# Shaping a minibinder against a Lacticaseibacillus paracasei toxin

The target is a toxin from Lacticaseibacillus paracasei.

Target sequence: MYQDLASLATFYFLKLIKKHVFNDANKRTAFMATILFLKRNNAALPTDDQFQLDLGNLAIEVAKTDGEPEKLRHQVQSFFDQNIKLNL

Starting binder: SRKELREKLKELMEKDADAVPEVAAEKLGPFDDDDDDDDDDGFLMSREQFEARKEVFEKPLGPQWDEMARLVKALQ

Predicted complex (target, then binder):
């Protein structure tokens, strides 16, 4: 499993959301930037409706949680670990 | 060293995370503020919306994402 890429995507996603918690478009912006980052590293995330709901709900939880506790970081990293596809 | 590369990459990501909201505000600006849907229960954007907005971010941020990719490759 390529943990460095999932760990980096986690760091990027958390920083994108935490910097603009009160912006209504922030979840969508974080999603787009993370996907474009992964794309440049020959990786992708699923795009089906269920995945987007799961990721969006995760983003809401990130925004509602104070700071970046280790439990939250591990939750996000586990989610990316399970869903990032290394593209061929 | 791998530790140095990882720290440099995180530093670049943090700097880039500061820039992303500015690009969104500048390019999506006052003309697009009324289009925001604030009751989105997890659904983020359609593929059509993604493709329409993709170019907005790629031009100003693409070089930084390319730099990130070079650093990731060096980690491998």
């Amino acid at each position: 499993m390529y943990q460095d890429l999932a760990s980096l995507a986690t760091f990027y996603f958390l920083k994108l959301i935490k910097k603009h918690v009160f912006n209504d478009a922030n979840k969508r912006t974080a999603f787009m930037a993370t996907i474009l980052f992964l794309k440049r590293n020959n990786a992708a995330l699923p795009t089906d409706d269920q995945f987007q709901l799961d990721l969006g709900n995760l983003a809401i939880e990130v925004a509602k949680t104070d700071g970046e506790p280790e439990k939250l970081r591990h939750q996000v990293q586990s989610f990316f670990d399970q869903n990032i596809k290394l593209n061929l | 060293s791998r530790k140095e590369l990882r720290e440099k990459l995180k530093e670049l990501m943090e700097k880039d995370a500061d820039a992303v909201p500015e690009v969104a505000a500048e390019k999506l600006g006052p003309f697009d503020d009324d289009d925001d849907d604030d009751d989105d229960d997890g659904f983020l954007m359609s593929r059509e919306q993604f493709e329409a907005r993709k170019e907005v971010f790629e031009k100003p941020l693409g070089p930084q994402w390319d730099e990130m990719a070079r650093l990731v490759k060096a980690l491998q």

Every structure and binding effect described here is a computer prediction, and none has been measured.

## The two helices

What happens when the binder's Arg2 changes to Ser? The change is expected to hurt badly, and the starting design remains the current lead. Arg2, at the beginning of the first helix, forms a salt bridge with the target's Asp4. Serine is too short and uncharged to replace it, and the binder no longer has a reliable predicted placement.

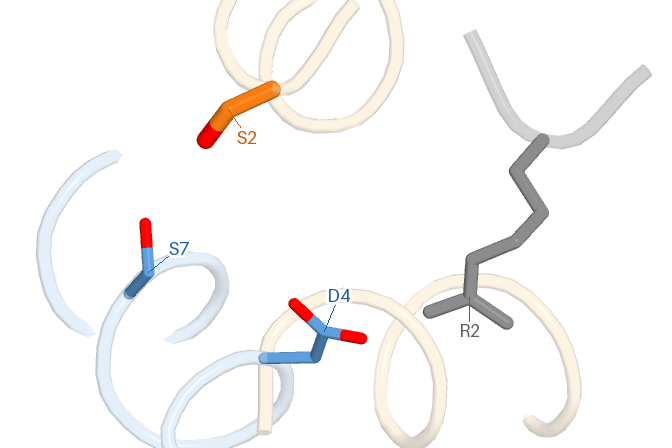
Arg2 to Ser, overlaid on the earlier pose near the target's Asp4 and Ser7, with the old side chain gray, the new one orange and target residues blue. Throughout, dashed lines are the polar contacts of just the one model drawn; the text counts only contacts that most of the models share.

How does Ala69 to Pro fare in the second helix? It is predicted to be very harmful. Ala69 rests against the target's Arg40, while the variant yields no trustworthy complex. Proline cannot donate the backbone hydrogen bond a helix relies on, so it probably distorts this stretch.

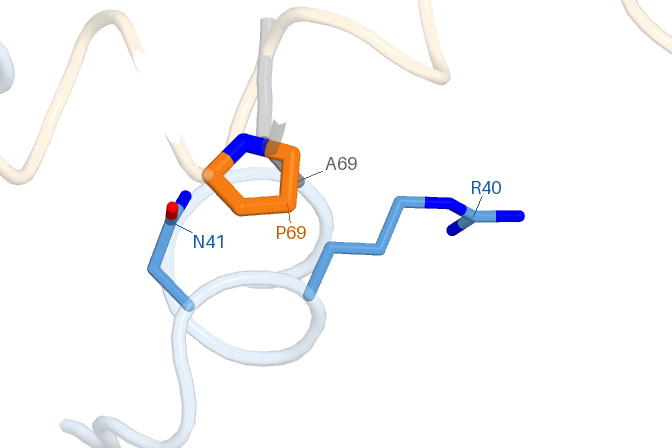
Ala69 to Pro, overlaid on the earlier pose beside the target's Arg40 and Asn41.

What about Ala17 to Gly, in the first helix? This too is expected to hurt a great deal. The alanine's methyl group nestles against the target's Lys15, Leu16 and Lys19. Glycine removes that group and makes a helix more flexible, and either effect could explain why the binding pose becomes uncertain.

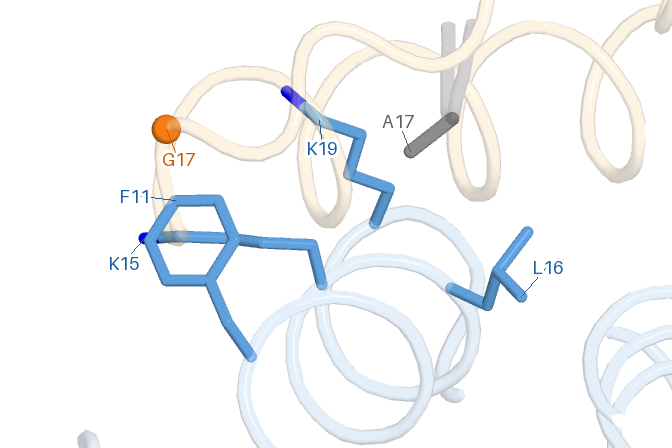
Ala17 to Gly, overlaid on the earlier pose near the target's Phe11, Lys15, Leu16 and Lys19.

Can the second helix take Glu58 to Tyr? The prediction is that this is strongly harmful. Glu58 pairs with the target's positively charged Arg40. Tyrosine replaces the negative charge with a bulky neutral ring, and no convincing complex emerges.

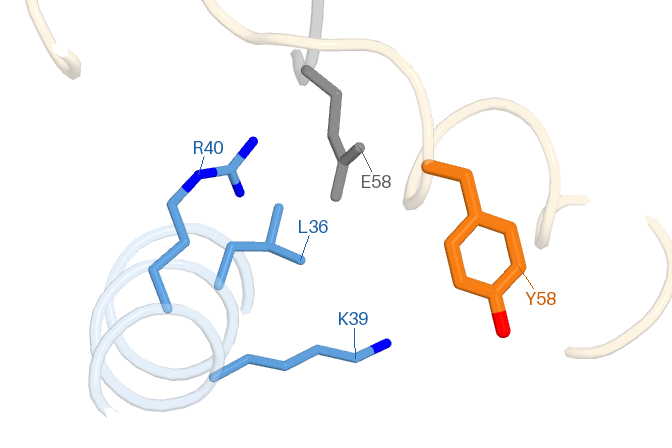
Glu58 to Tyr, overlaid on the earlier pose near the target's Leu36, Lys39 and Arg40.

What does Arg2 to Glu do? It is expected to hurt severely, again leaving the binder's placement unresolved. An acid now stands where arginine paired with the target's Asp4, which could cause repulsion. Since neutral serine also does poorly, losing the arginine may be explanation enough.

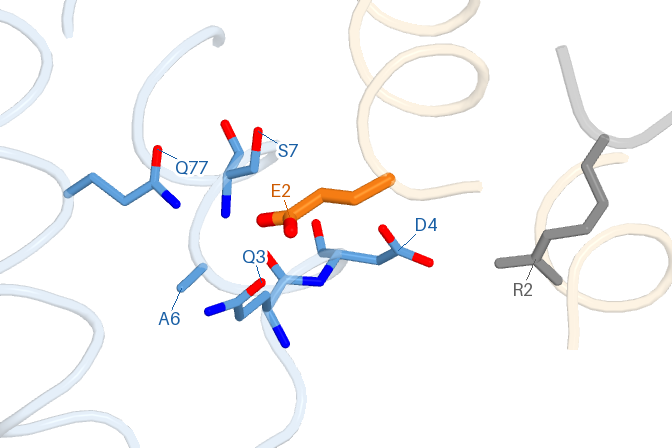
Arg2 to Glu, overlaid on the earlier pose near the target's Gln3, Asp4, Ala6, Ser7 and Gln77.

How does the first helix respond to Leu9 to Phe? A large harmful effect is predicted. Leu9 lies against the target's Leu8, and the variant has no dependable pose. Both side chains are hydrophobic, so the likely problem is shape: a broad, rigid ring may not fit where leucine does.

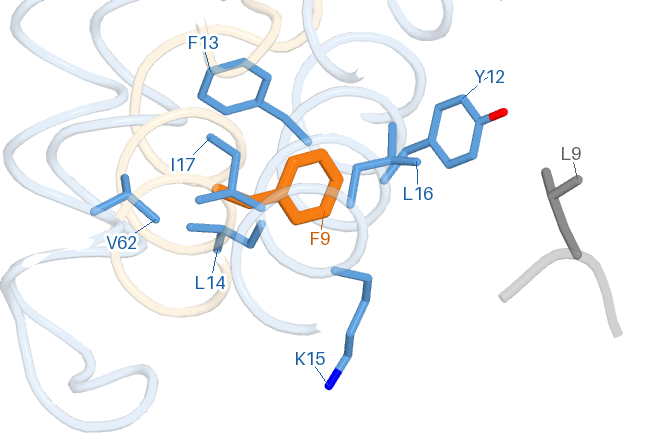
Leu9 to Phe, overlaid on the earlier pose with the target's Tyr12 through Ile17 and Val62.

And Ala17 to Glu? This is predicted to be highly harmful, with no credible docked arrangement. Glutamate might seem a good match for the target's Lys15 and Lys19, but alanine sits close against them and against Leu16. Together with the glycine result, this suggests a snug site suited to a small, nonpolar side chain.

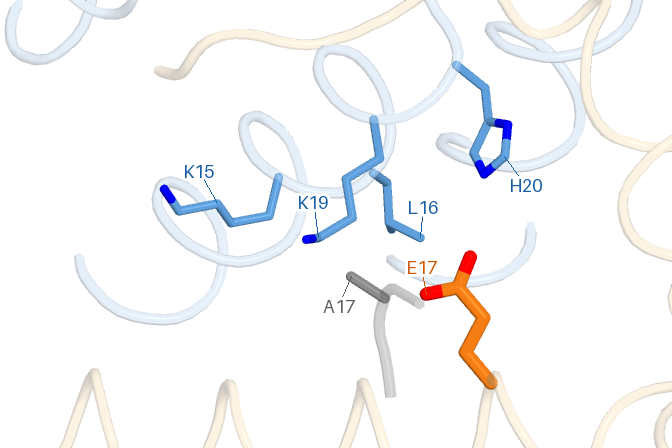
Ala17 to Glu, overlaid on the earlier pose near the target's Lys15, Leu16, Lys19 and His20.

Where does Glu58 to Ala leave the design? It is expected to hurt greatly, so the starting design is still the current lead. Alanine cannot form the salt bridge to the target's Arg40, and the pose is again uncertain. With both a small and a large neutral replacement doing poorly, the missing charge is the likeliest cause.

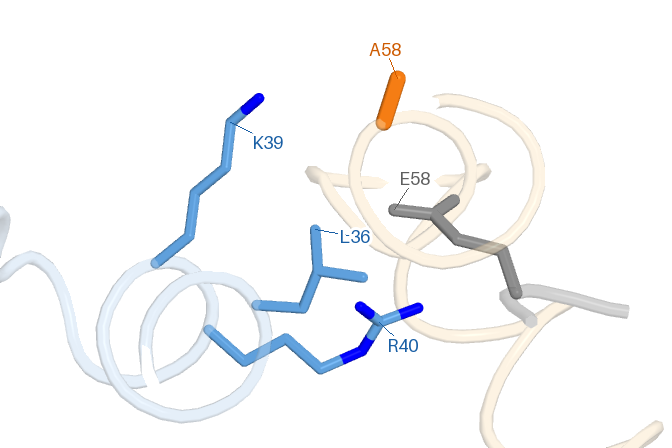
Glu58 to Ala, overlaid on the earlier pose near the target's Leu36, Lys39 and Arg40.

What comes of Pro21 to Ala, in the first helix? The change is expected to help, and this variant becomes the current lead. Alanine touches the target's His20 just as proline does, so the benefit may come from a more regular helix. Elsewhere, the binder's Arg6 gains a hydrogen bond to the target's Ser7 and its Phe43 meets the target's Asp49, while its Trp65 loses touch with the target's Ala33.

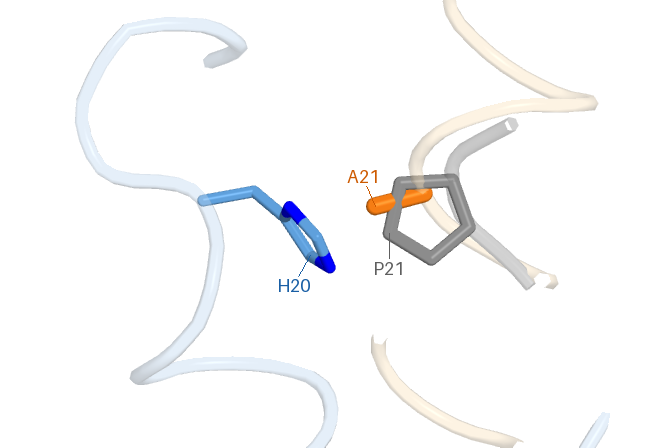
Pro21 to Ala beside the target's His20.

How does Trp65 to Asp play out in the second helix? It is predicted to be very harmful compared with the new lead. Tryptophan donates a hydrogen bond to the target's Tyr12 and lies against Leu36 and Arg40. Aspartate makes a salt bridge with that arginine but gives up the rest. A new charge pair apparently cannot make up for the large ring's coverage.

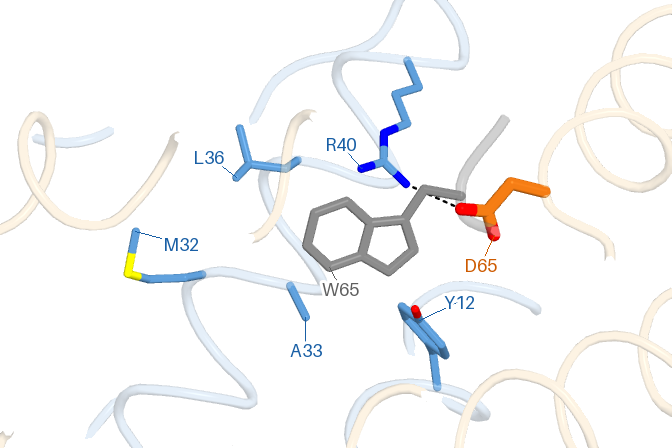
Trp65 to Asp among the target's Tyr12, Met32, Ala33, Leu36 and Arg40.

What is the effect of Arg6 to Tyr, early in the first helix? It is predicted to be harmless but no improvement, so the lead keeps arginine. Tyrosine loses the salt bridge to the target's Asp4, retains a hydrogen bond to Ser7, and lays its ring against Asp4 and Leu8. The binder's Arg2, whose bridge to that aspartate is not steady in the lead, picks it up again, which may offset the loss.

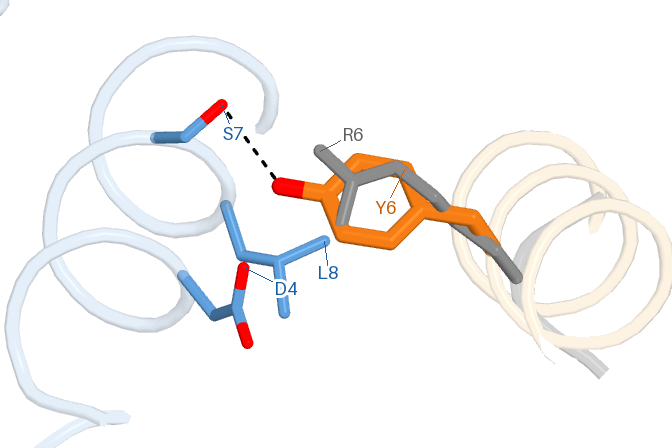
Arg6 to Tyr near the target's Asp4, Ser7 and Leu8.

What follows from Ala25 to Pro, further along that helix? It is expected to hurt. Alanine only grazes the target's Asn23, and proline makes no lasting contact, so the effect is probably indirect, through a disturbed helix. Among other shifts, the binder's Leu44 loses its backbone hydrogen bond to the target's Arg28 and its contact with Phe31.

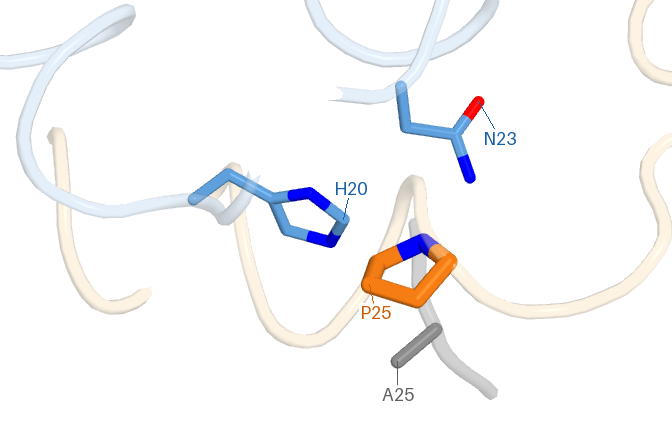
Ala25 to Pro near the target's His20 and Asn23.

How about Val72 to Pro, late in the second helix? This is predicted to do great harm, and the lead stands. Valine sits against the target's Phe37 and Asn41, whereas the variant cannot be placed reliably. As at position 69, proline probably disrupts a helical turn that meets the target directly.

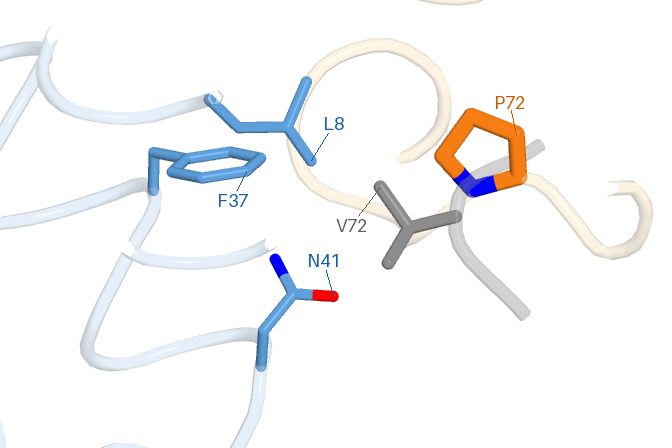
Val72 to Pro, overlaid on the earlier pose near the target's Leu8, Phe37 and Asn41.

## The connecting loop

What does Gly42 to Phe do in the loop between the helices? It is predicted to be harmless, with no clear gain, and is not kept. Glycine just brushes the target's Gln52 and Leu53. Phenylalanine finds no steady packing for its ring, but its backbone forms a hydrogen bond with the target's Arg28 as the binder's Leu44 loses its own. The loop seems to trade one attachment for another.

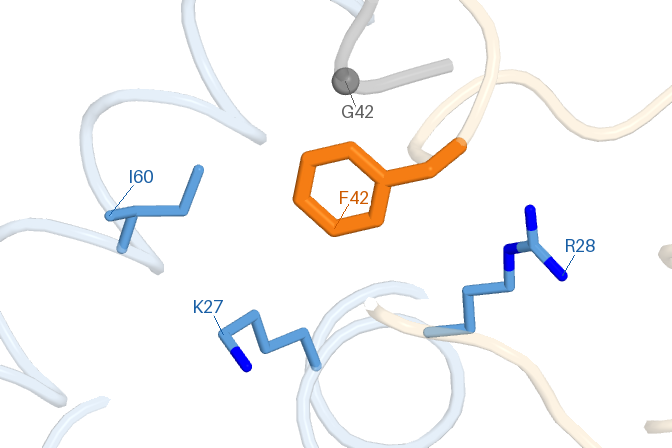
Gly42 to Phe, with the old binder overlaid on the new pose, near the target's Lys27, Arg28 and Ile60.

Does Asp35 to Thr matter, in the loop's acidic stretch? It is expected to make little difference, and the lead is unchanged. Neither side chain holds a steady contact with the target, and the neighboring aspartates keep this stretch strongly negative, which probably explains the tolerance.

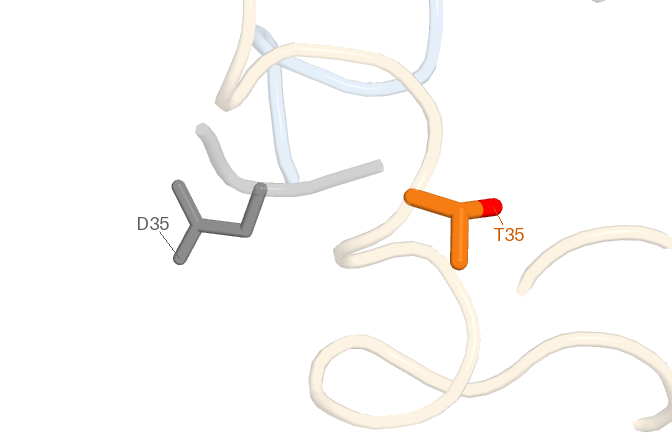
Asp35 to Thr, with the old binder overlaid on the new pose and no target residue close enough to draw.

What happens with Leu44 to Pro, also in the loop? This change is predicted to be helpful, and it joins Ala21 in the current lead. Leucine lies against the target's Lys27, Phe31, Leu55 and Gly56, with its backbone hydrogen bonded to Arg28. Proline settles instead against the target's Asp49, Gln52 and Leu53, while the binder's Phe43 now reaches Lys27.

Proline restricts the backbone, and in a loop it may steady a useful shape without breaking a helix. Farther away, the binder's Glu14 gains a salt bridge with the target's Lys19, which may also contribute.

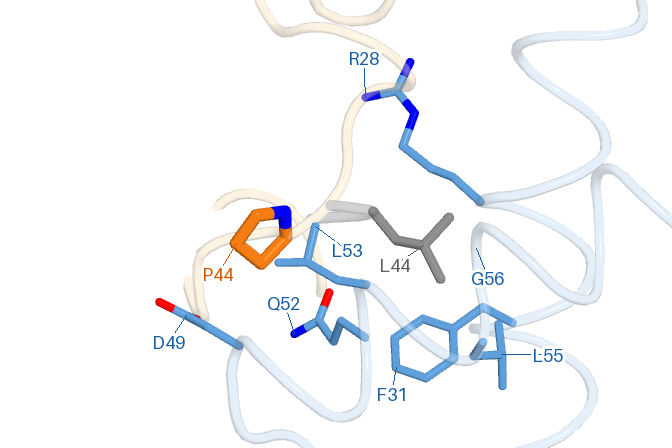
Leu44 to Pro near the target's Arg28, Phe31, Asp49, Gln52, Leu53, Leu55 and Gly56.

## The face of the second helix

How does Phe50 to Met compare with this lead? It is expected to hurt and is not carried forward. The phenylalanine ring covers a hydrophobic patch formed by the target's Phe31, Met32, Ile35 and Leu36. Methionine keeps Phe31 and Met32 and reaches Thr47, but leaves Ile35 and Leu36, suggesting that a slender chain covers this patch less well. The binder's Arg53 also loses a hydrogen bond to the target's Thr29, and its Glu14 no longer pairs with the target's Lys19.

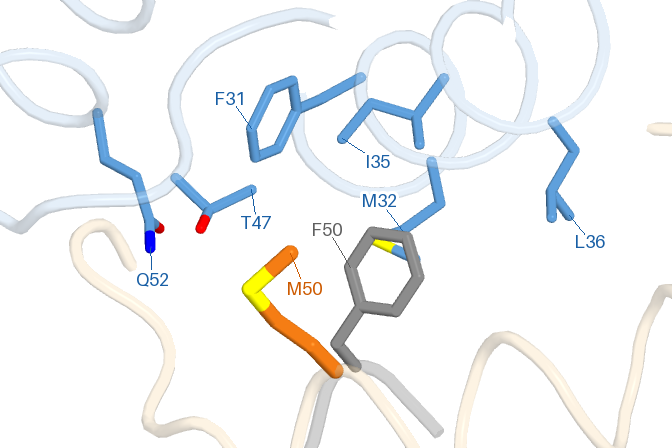
Phe50 to Met near the target's Phe31, Met32, Ile35, Leu36, Thr47 and Gln52.

And Trp65 to Leu? It is predicted to be harmful, so tryptophan stays. Leucine preserves the contacts with the target's Leu36 and Arg40 and adds Phe37, so the local contacts alone do not explain the result. Elsewhere, the binder's Phe50 slips off the target's Leu36, and its Glu14 loses the bridge to the target's Lys19. Taken with the aspartate result, this suggests that tryptophan's bulk helps seat the binder.

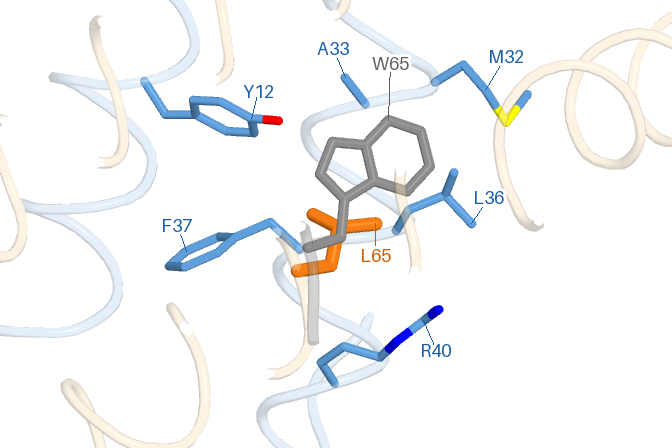
Trp65 to Leu among the target's Tyr12, Met32, Ala33, Leu36, Phe37 and Arg40.

## The whole interface

The best design carries Pro21 to Ala and Leu44 to Pro. It is predicted to bind far better than the starting design, with a confidently modelled interface.

Final binder: SRKELREKLKELMEKDADAVAEVAAEKLGPFDDDDDDDDDDGFPMSREQFEARKEVFEKPLGPQWDEMARLVKALQ

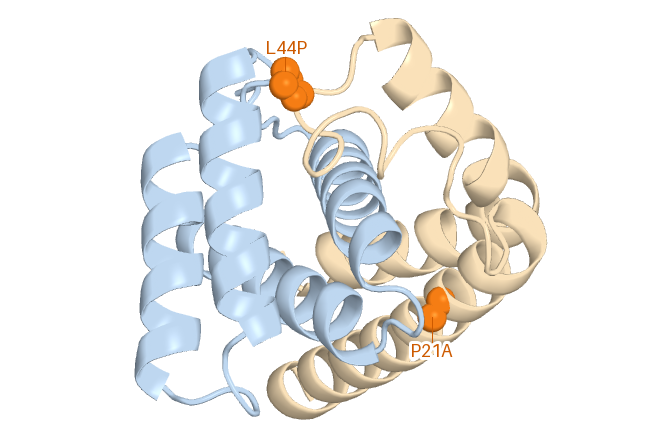
The final complex, with the target pale blue, the binder pale orange and the side chains that differ from the start as orange spheres.

The predictions favor two intact helices with well-fitted nonpolar side chains. On the first, that means Leu9 against the target's Leu8 and a small Ala17 against its Lys15 and Leu16. On the second, large aromatics are preferred: Phe50 over the target's Phe31, Met32, Ile35 and Leu36, and Trp65 against its Leu36 and Arg40. In the loop, the favored arrangement sets Pro44 against the target's Asp49, Gln52 and Leu53, with the binder's Phe43 spread over the patch leucine once occupied.

Among charged positions, the predictions favor an acid at binder position 58, facing the target's Arg40. They also favor arginine at position 2, although its bridge to the target's Asp4 comes and goes, and Arg6 supplies that pairing in the final model. Binder positions 6, 35 and 42 tolerate the replacements tried.

The things to avoid, by these predictions, are proline within the helices, extra bulk at position 9, glycine or glutamate at 17, a neutral residue at 58, and smaller substitutes for the rings at 50 and 65.